# Fitting a Nanobody to a Helix and Its Neighbouring Strands

A protein surface that mixes exposed hydrophobic groups with polar ones poses a double problem: a binder must cover the former while replacing the hydrogen bonds that the latter make with water. The site considered here, on a Fis family transcriptional regulator from Pseudoalteromonas, spread such a mixture across a helix and nearby strands.

Target sequence: MTKTEKRLDNALRKVLTTACENIKDVHRDFSHLTHTINLKKPDNTLQVTCFFIDDFALAQANCQQQLPSIERELIEQLRVMGIKPQSINFLVA

Starting nanobody: EVQLLESGGGEVQPGGSLRLSCAASGFTFSNYFDSWYRQAPGKQREWVSSISSDGQTLYAESVKGRFTISRDNAKNTLYLQMSSLRAEDTAVYYCAKVVFPEVGGHRGLLYYWGQGTLVTVKP

The two are predicted to dock like this:
Amino acid sequence: MTKTEKRLDNALRKVLTTACENIKDVHRDFSHLTHTINLKKPDNTLQVTCFFIDDFALAQANCQQQLPSIERELIEQLRVMGIKPQSINFLVA
Amino acid sequence: EVQLLESGGGEVQPGGSLRLSCAASGFTFSNYFDSWYRQAPGKQREWVSSISSDGQTLYAESVKGRFTISRDNAKNTLYLQMSSLRAEDTAVYYCAKVVFPEVGGHRGLLYYWGQGTLVTVKP
Repeated sequence: MTKTEKRLDNALRKVLTTACENIKDVHRDFSHLTHTINLKKPDNTLQVTCFFIDDFALAQANCQQQLPSIERELIEQLRVMGIKPQSINFLVA
Repeated sequence: EVQLLESGGGEVQPGGSLRLSCAASGFTFSNYFDSWYRQAPGKQREWVSSISSDGQTLYAESVKGRFTISRDNAKNTLYLQMSSLRAEDTAVYYCAKVVFPEVGGHRGLLYYWGQGTLVTVKP
């Protein structure tokens, strides 16, 4: 891993940690998120997966339009890095 | 093949009542979430109410206290009892079943939709 890739990885992890904390403050049944990225091609390979605590929580979040709010938070936090996620998925933990 | 068929829509005066039904067939999931949605002309589809397979209910604030969701498991039929109807309740009402299929060791969401039934609240 190059010095530039290591800096990108560290910055990305900090941004996503902040996003996760902000999401948890608003969406109480949100559990956590994970990501994958090719650090050699970061501009279009970021995938984020968001997890809710159980089936009911995920269905409720979808019915109450919480998912667009979470997507908006992720996109806003990642904008400072100039990165758009290729995908954002929502699953049960 | 899952099929959902809504019925019970029609015209009603303000303050009136209607009962919507959604008959389901071809459905075999044991863990699911039944929902009603509605779409008024020129507006986006909005969530109205849901009931889980174990009977937990949720309502949008705009219908809370006026609408009641229920399910008859023996008939595989979802109901929406609407009362104190208002002009803003005019919409096409859709039932949906939400299931949680396995996706890479986790569970996701999958929706099945009905074709809708029109409710018109007239002045």

All structures and binding outcomes were computational estimates, and none was measured. Residues are numbered sequentially along each chain, without an antibody numbering scheme. Every substitution was made in the best nanobody so far, called the baseline.

## Round 1

Asparagine 31 was changed to aspartate, serine 35 to aspartate and arginine 107 to lysine. In CDR1, Asn31 had hydrogen-bonded to target Asp55, and Ser35 had grazed target Cys63. Arg107, in CDR3, had formed a salt bridge with target Asp55 and a backbone hydrogen bond with target Val92, packing against both.

Predicted affinity turned out far lower, and the baseline stood. No reliable pose emerged, but added negative charge near target Asp55 may have been repulsive.

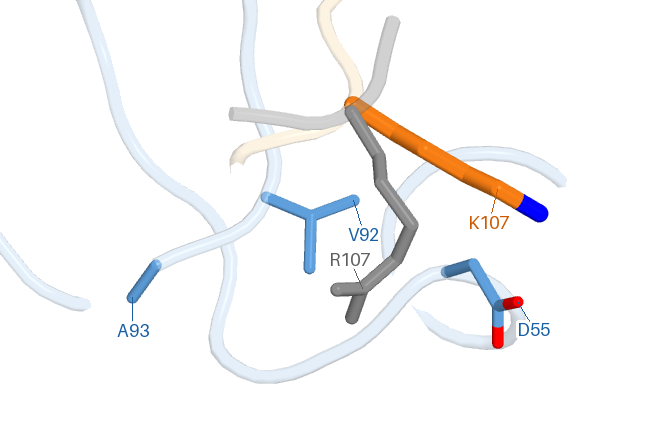
Arginine 107 to lysine near target Asp55 and Val92, with the old side chain gray, the new one orange and target residues blue. Dashes in these pictures mark polar contacts in a single prediction; the description keeps to bonds found in a majority of the models.

## Round 2

Arginine 107 to lysine was tested alone, altering the partner of target Asp55 and Val92. It yielded a binder expected to grip less firmly than the baseline, and was dropped. The pose was uncertain. Since lysine kept the positive charge, arginine's reach or its flat guanidinium group probably mattered.

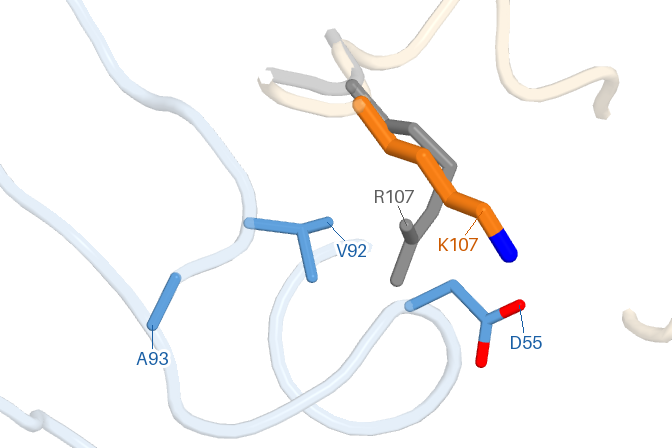
Arginine 107 to lysine beside target Asp55, Val92 and Ala93.

## Round 3

CDR3 received phenylalanine 100 to aspartate, arginine 107 to glycine and leucine 109 to phenylalanine. On the target, Phe100 had touched Asp55 and Ala59, Arg107 had held Asp55 and Val92, and Leu109 had met Leu58, Ala59 and Asn62.

With these substitutions, modelled binding got much worse, and none was kept. Without a dependable pose, lost packing could not be distinguished from lost charge pairing.

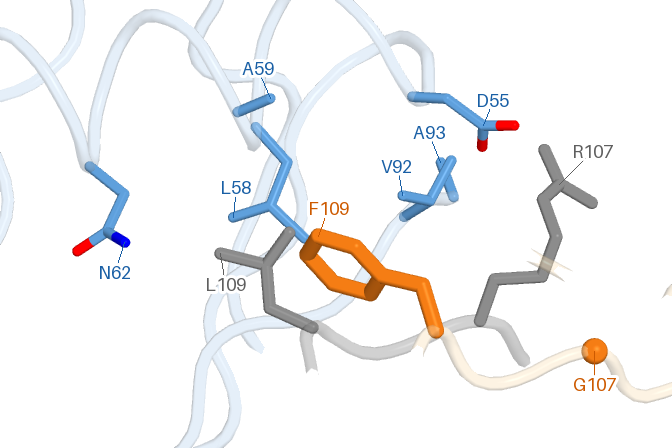
Leucine 109 to phenylalanine and arginine 107 to glycine, overlaid on the earlier pose near target Asp55, Asn62 and Val92.

## Round 4

Leucine 58 to aspartate replaced a CDR2 side chain that had rested against target Phe56 and Gln60. Against the baseline, the variant was predicted to be far worse and was discarded. It could not be placed reliably, but a carboxylate would likely be costly to bury beside an aromatic ring.

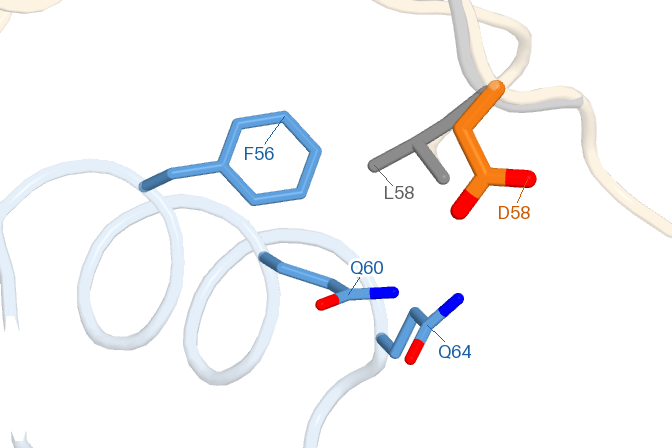
Leucine 58 to aspartate, overlaid on the earlier pose near target Phe56 and Gln60.

## Round 5

Phenylalanine 100 to arginine exchanged the ring lying against target Asp55 and Ala59 for a cation. Computed affinity turned out far lower, leaving the baseline in place. No trustworthy pose resulted. Any attraction to the target aspartate apparently failed to replace the ring's packing.

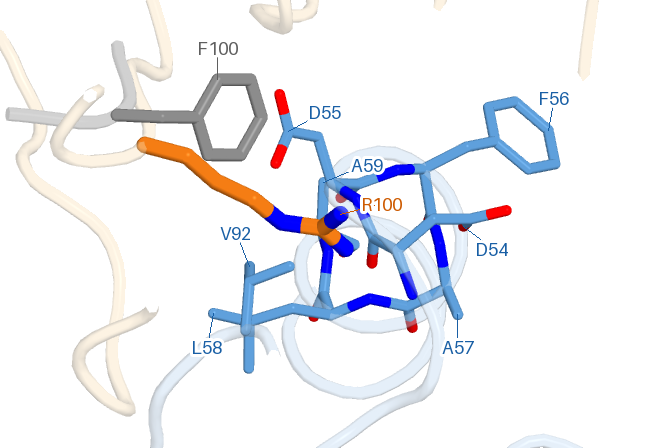
Phenylalanine 100 to arginine, overlaid on the earlier pose near target Asp55 and Ala59.

## Round 6

Leucine 58 to valine, phenylalanine 100 to leucine and histidine 106 to tyrosine came together. Binder Leu58 and Phe100 had contacted the target helix, while His106 in CDR3 had lain against target strand residues Phe51 and Leu91.

The resulting binder was predicted to grip far less firmly and was set aside. Its pose was unresolved. These chemically mild changes suggested that shape mattered, without showing where.

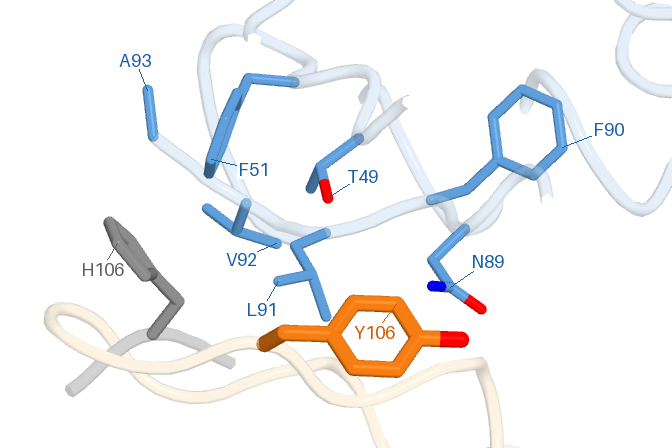
Histidine 106 to tyrosine, overlaid on the earlier pose near target Phe51 and Leu91.

## Round 7

Glutamine 56 to arginine in CDR2 accompanied histidine 106 to proline and tyrosine 111 to glutamate in CDR3. Gln56 had touched target Phe56, His106 had met target Phe51 and Leu91, and Tyr111 had hydrogen-bonded to target Asn62.

Here predicted binding got better, and the variant became the baseline. Each new residue kept its predecessor's partners. Binder Asn31 gained packing against target Asp55, as did Phe100 against target Val92, while Leu109 lost target Ala59. Glutamate may have been a better hydrogen-bond acceptor, but no substitution could be credited individually.

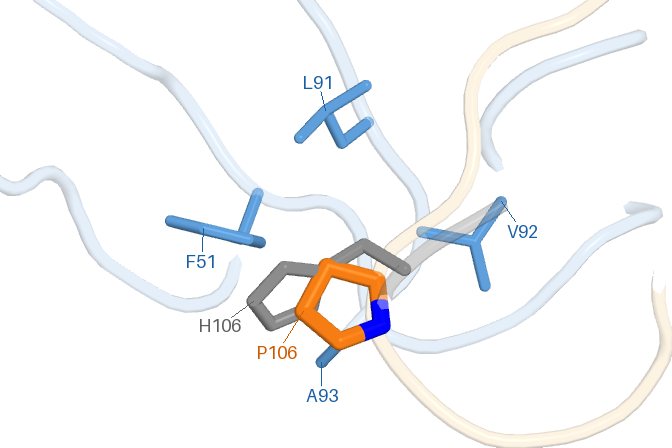
Histidine 106 to proline beside target Phe51 and Leu91.

## Round 8

Glutamate 111 to isoleucine put a hydrocarbon in place of the hydrogen-bonding partner of target Asn62. The computed comparison with the baseline came out worse, so glutamate stayed. Ile111 made no consistent target contact and the nanobody sat differently, suggesting that the polar link had helped to orient it.

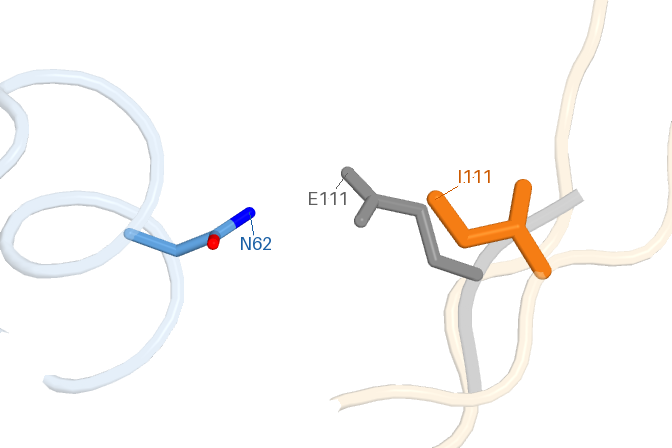
Glutamate 111 to isoleucine, shown with target Asn62.

## Round 9

Proline 106 to valine altered the residue resting on target Phe51 and Leu91. Predicted affinity turned out far lower, and proline remained. No credible pose was obtained, though valine's branching next to the backbone may have suited this loop poorly.

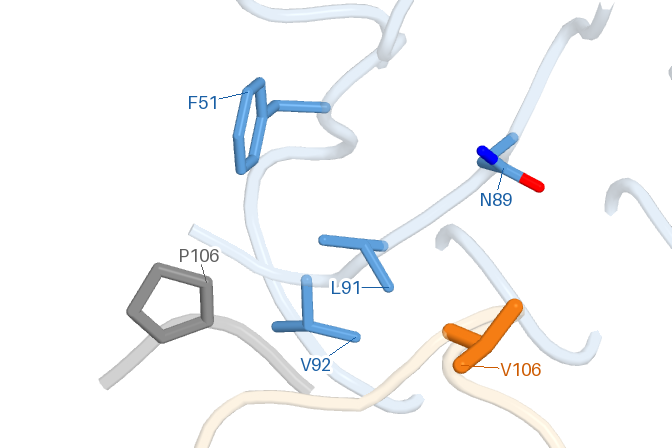
Proline 106 to valine, overlaid on the earlier pose near target Phe51 and Leu91.

## Round 10

Asparagine 31 to arginine joined arginine 107 to isoleucine and glycine 108 to asparagine. Asn31 and Arg107 had both engaged target Asp55, while Gly108 in CDR3 had brushed target Phe90 and Leu91.

This yielded a binder expected to hold less firmly, and the baseline stood. The pose was uncertain, but losing the Arg107 salt bridge plausibly contributed.

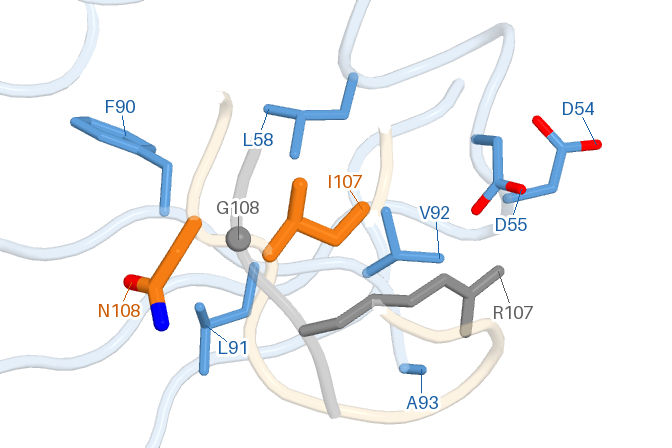
Arginine 107 to isoleucine and glycine 108 to asparagine, overlaid on the earlier pose near target Asp55 and Leu91.

## Round 11

Glycine 108 to alanine added a methyl group where the loop skimmed target Phe90 and Leu91. With this substitution, modelled binding got better, and alanine entered the baseline. Contact remained marginal and did not explain the gain. Alanine's more restricted backbone may have steadied CDR3.

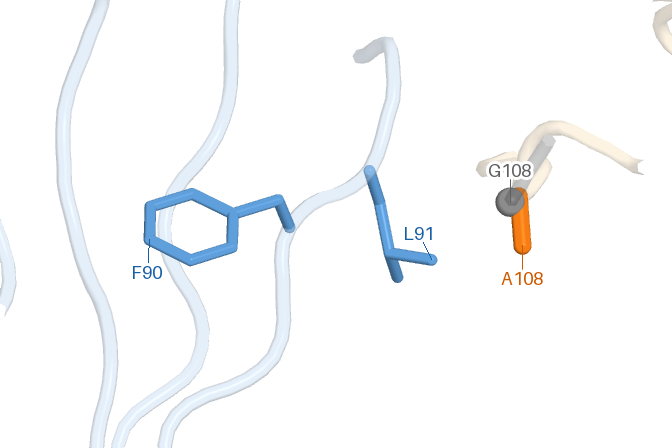
Glycine 108 to alanine beside target Phe90 and Leu91.

## Round 12

Serine 52 to tyrosine, arginine 56 to tryptophan and arginine 107 to tyrosine introduced aromatic rings. Ser52 and Arg56 in CDR2 had leaned on target Phe56, and Arg107 had held target Asp55 and Val92.

Relative to the baseline, the prediction was far worse, and all were rejected. No reliable pose was available, leaving crowding and the missing salt bridge as possible causes.

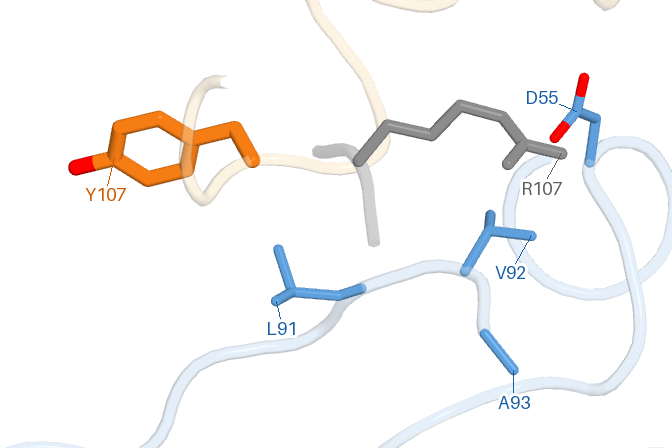
Arginine 107 to tyrosine, overlaid on the earlier pose near target Asp55 and Val92.

## Round 13

Phenylalanine 100 to leucine replaced a ring that by then touched target Asp55, Leu58, Ala59 and Val92. Computed affinity turned out far lower, so phenylalanine stayed.

Leu100 only grazed target Leu91, and the pose shifted. Binder Phe33 left target Phe56 for target Leu58 and Asn62, while target Asp55 lost binder Asn31 and gained a backbone hydrogen bond from binder Ser53. Hydrophobicity alone seemed insufficient to seat the nanobody as the ring had.

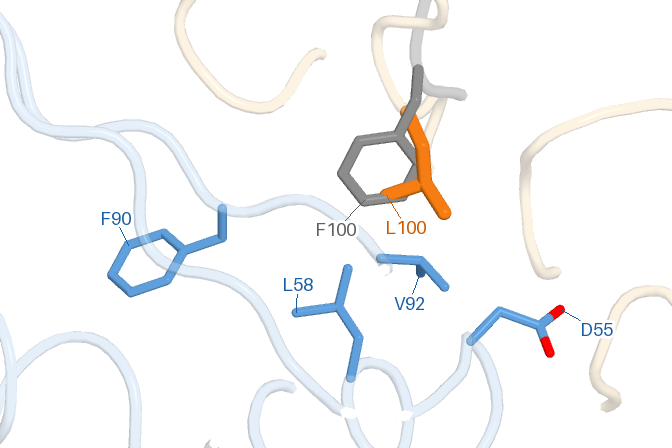
Phenylalanine 100 to leucine, with the old binder overlaid on the new pose near target Asp55, Leu58 and Val92.

## Round 14

Phenylalanine 33 to isoleucine changed the CDR1 residue spanning target Phe56, Ala59 and Cys63. It gave a binder predicted to grip far less firmly, and was not retained. The pose was doubtful, but a shorter, branched side chain probably could not cover successive helical turns.

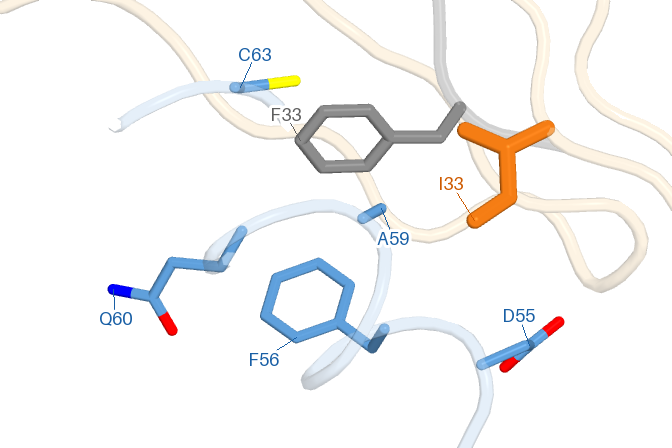
Phenylalanine 33 to isoleucine beside target Phe56, Ala59 and Cys63.

## Round 15

Leucine 58 to threonine, alanine 108 to glycine and glutamate 111 to asparagine were combined. The old residues had, respectively, packed against target Phe56 and Gln60, brushed target Phe90 and Leu91, and hydrogen-bonded to target Asn62.

For this combination, predicted binding got much worse, and the baseline held. No dependable pose emerged. Reversing the alanine substitution likely contributed, although the effects were inseparable.

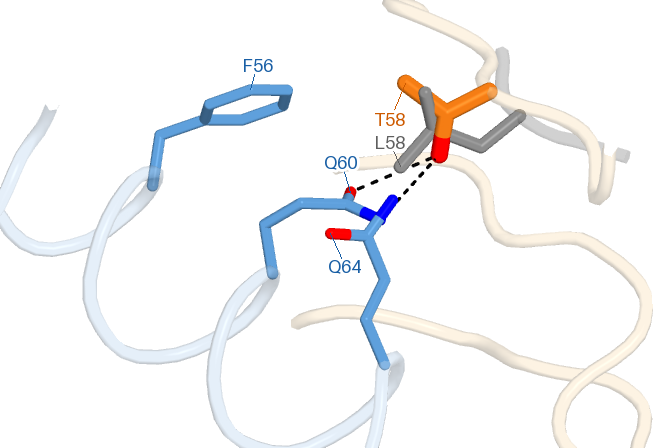
Leucine 58 to threonine beside target Phe56 and Gln60.

## Round 16

Proline 106 to histidine returned the starting residue to the position facing target Phe51 and Leu91. Set against the baseline, the variant was predicted to be better and replaced it.

His106 kept that packing and added a hydrogen bond to the backbone of target Val92, which proline could not donate and which may explain the gain. Binder Arg107 gained packing against target Asp55, while Asn31 lost its packing there and Phe100 lost target Val92. The improvement in round 7 may therefore have owed little to proline.

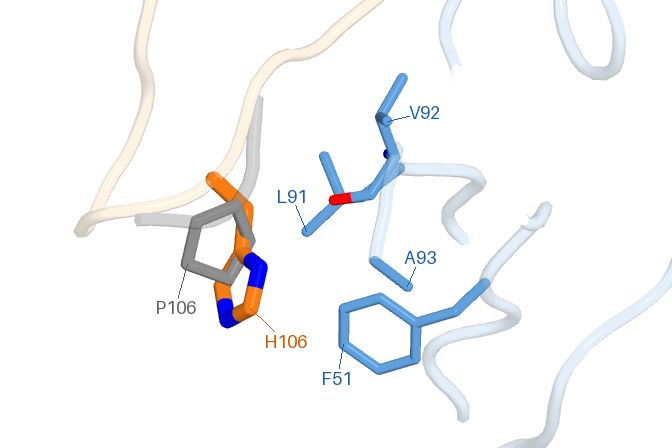
Proline 106 to histidine beside target Phe51, Leu91 and Val92.

## Round 17

Leucine 58 to aspartate was tried in this baseline, where the leucine still touched target Phe56 and Gln60. Predicted affinity turned out lower, and leucine stayed.

Asp58 made only glancing contact with target Gln60 and Gln64. Framework Trp47 lost target Gln64, and binder Phe33 gained target Gln60. As in round 4, aspartate appeared to be poor cover for target Phe56.

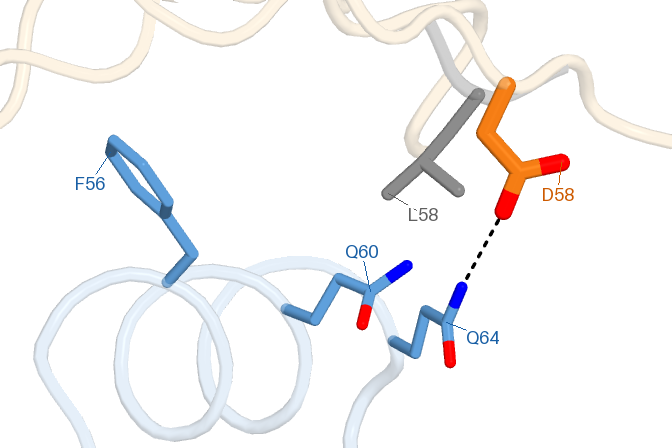
Leucine 58 to aspartate beside target Phe56, Gln60 and Gln64.

## What the target asks of a binder

The best design came from round 16 and was predicted to bind far better than the start, with a confidently modelled interface. It carried glutamine 56 to arginine, glycine 108 to alanine and tyrosine 111 to glutamate.

Final nanobody: EVQLLESGGGEVQPGGSLRLSCAASGFTFSNYFDSWYRQAPGKQREWVSSISSDGRTLYAESVKGRFTISRDNAKNTLYLQMSSLRAEDTAVYYCAKVVFPEVGGHRALLEYWGQGTLVTVKP

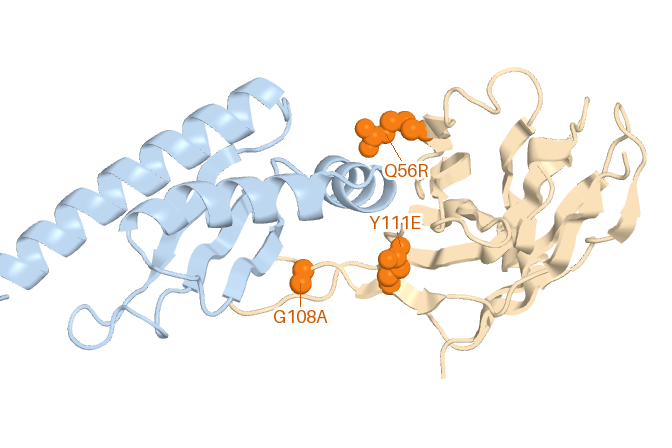
The final complex, with the target pale blue, the binder pale orange and side chains differing from the start as orange spheres.

Along the target helix, the predictions favored aromatic rings at binder positions 33 and 100 and leucine at 58. Binder Ser52 and Arg56 helped cover target Phe56, framework Tyr37 and Trp47 met target Cys63, and binder Leu109 lay against target Leu58 and Asn62.

Elsewhere in the binder, they favored Arg107 pairing with target Asp55 alongside Asn31, His106 packing and hydrogen-bonding at the strands, alanine over glycine at 108, and a hydrogen-bonding partner for target Asn62 at 111. They disfavored aspartate at binder position 58, valine at 106, isoleucine at 111, and even the seemingly conservative exchanges of Phe33 or Phe100 for an aliphatic residue and of Arg107 for lysine.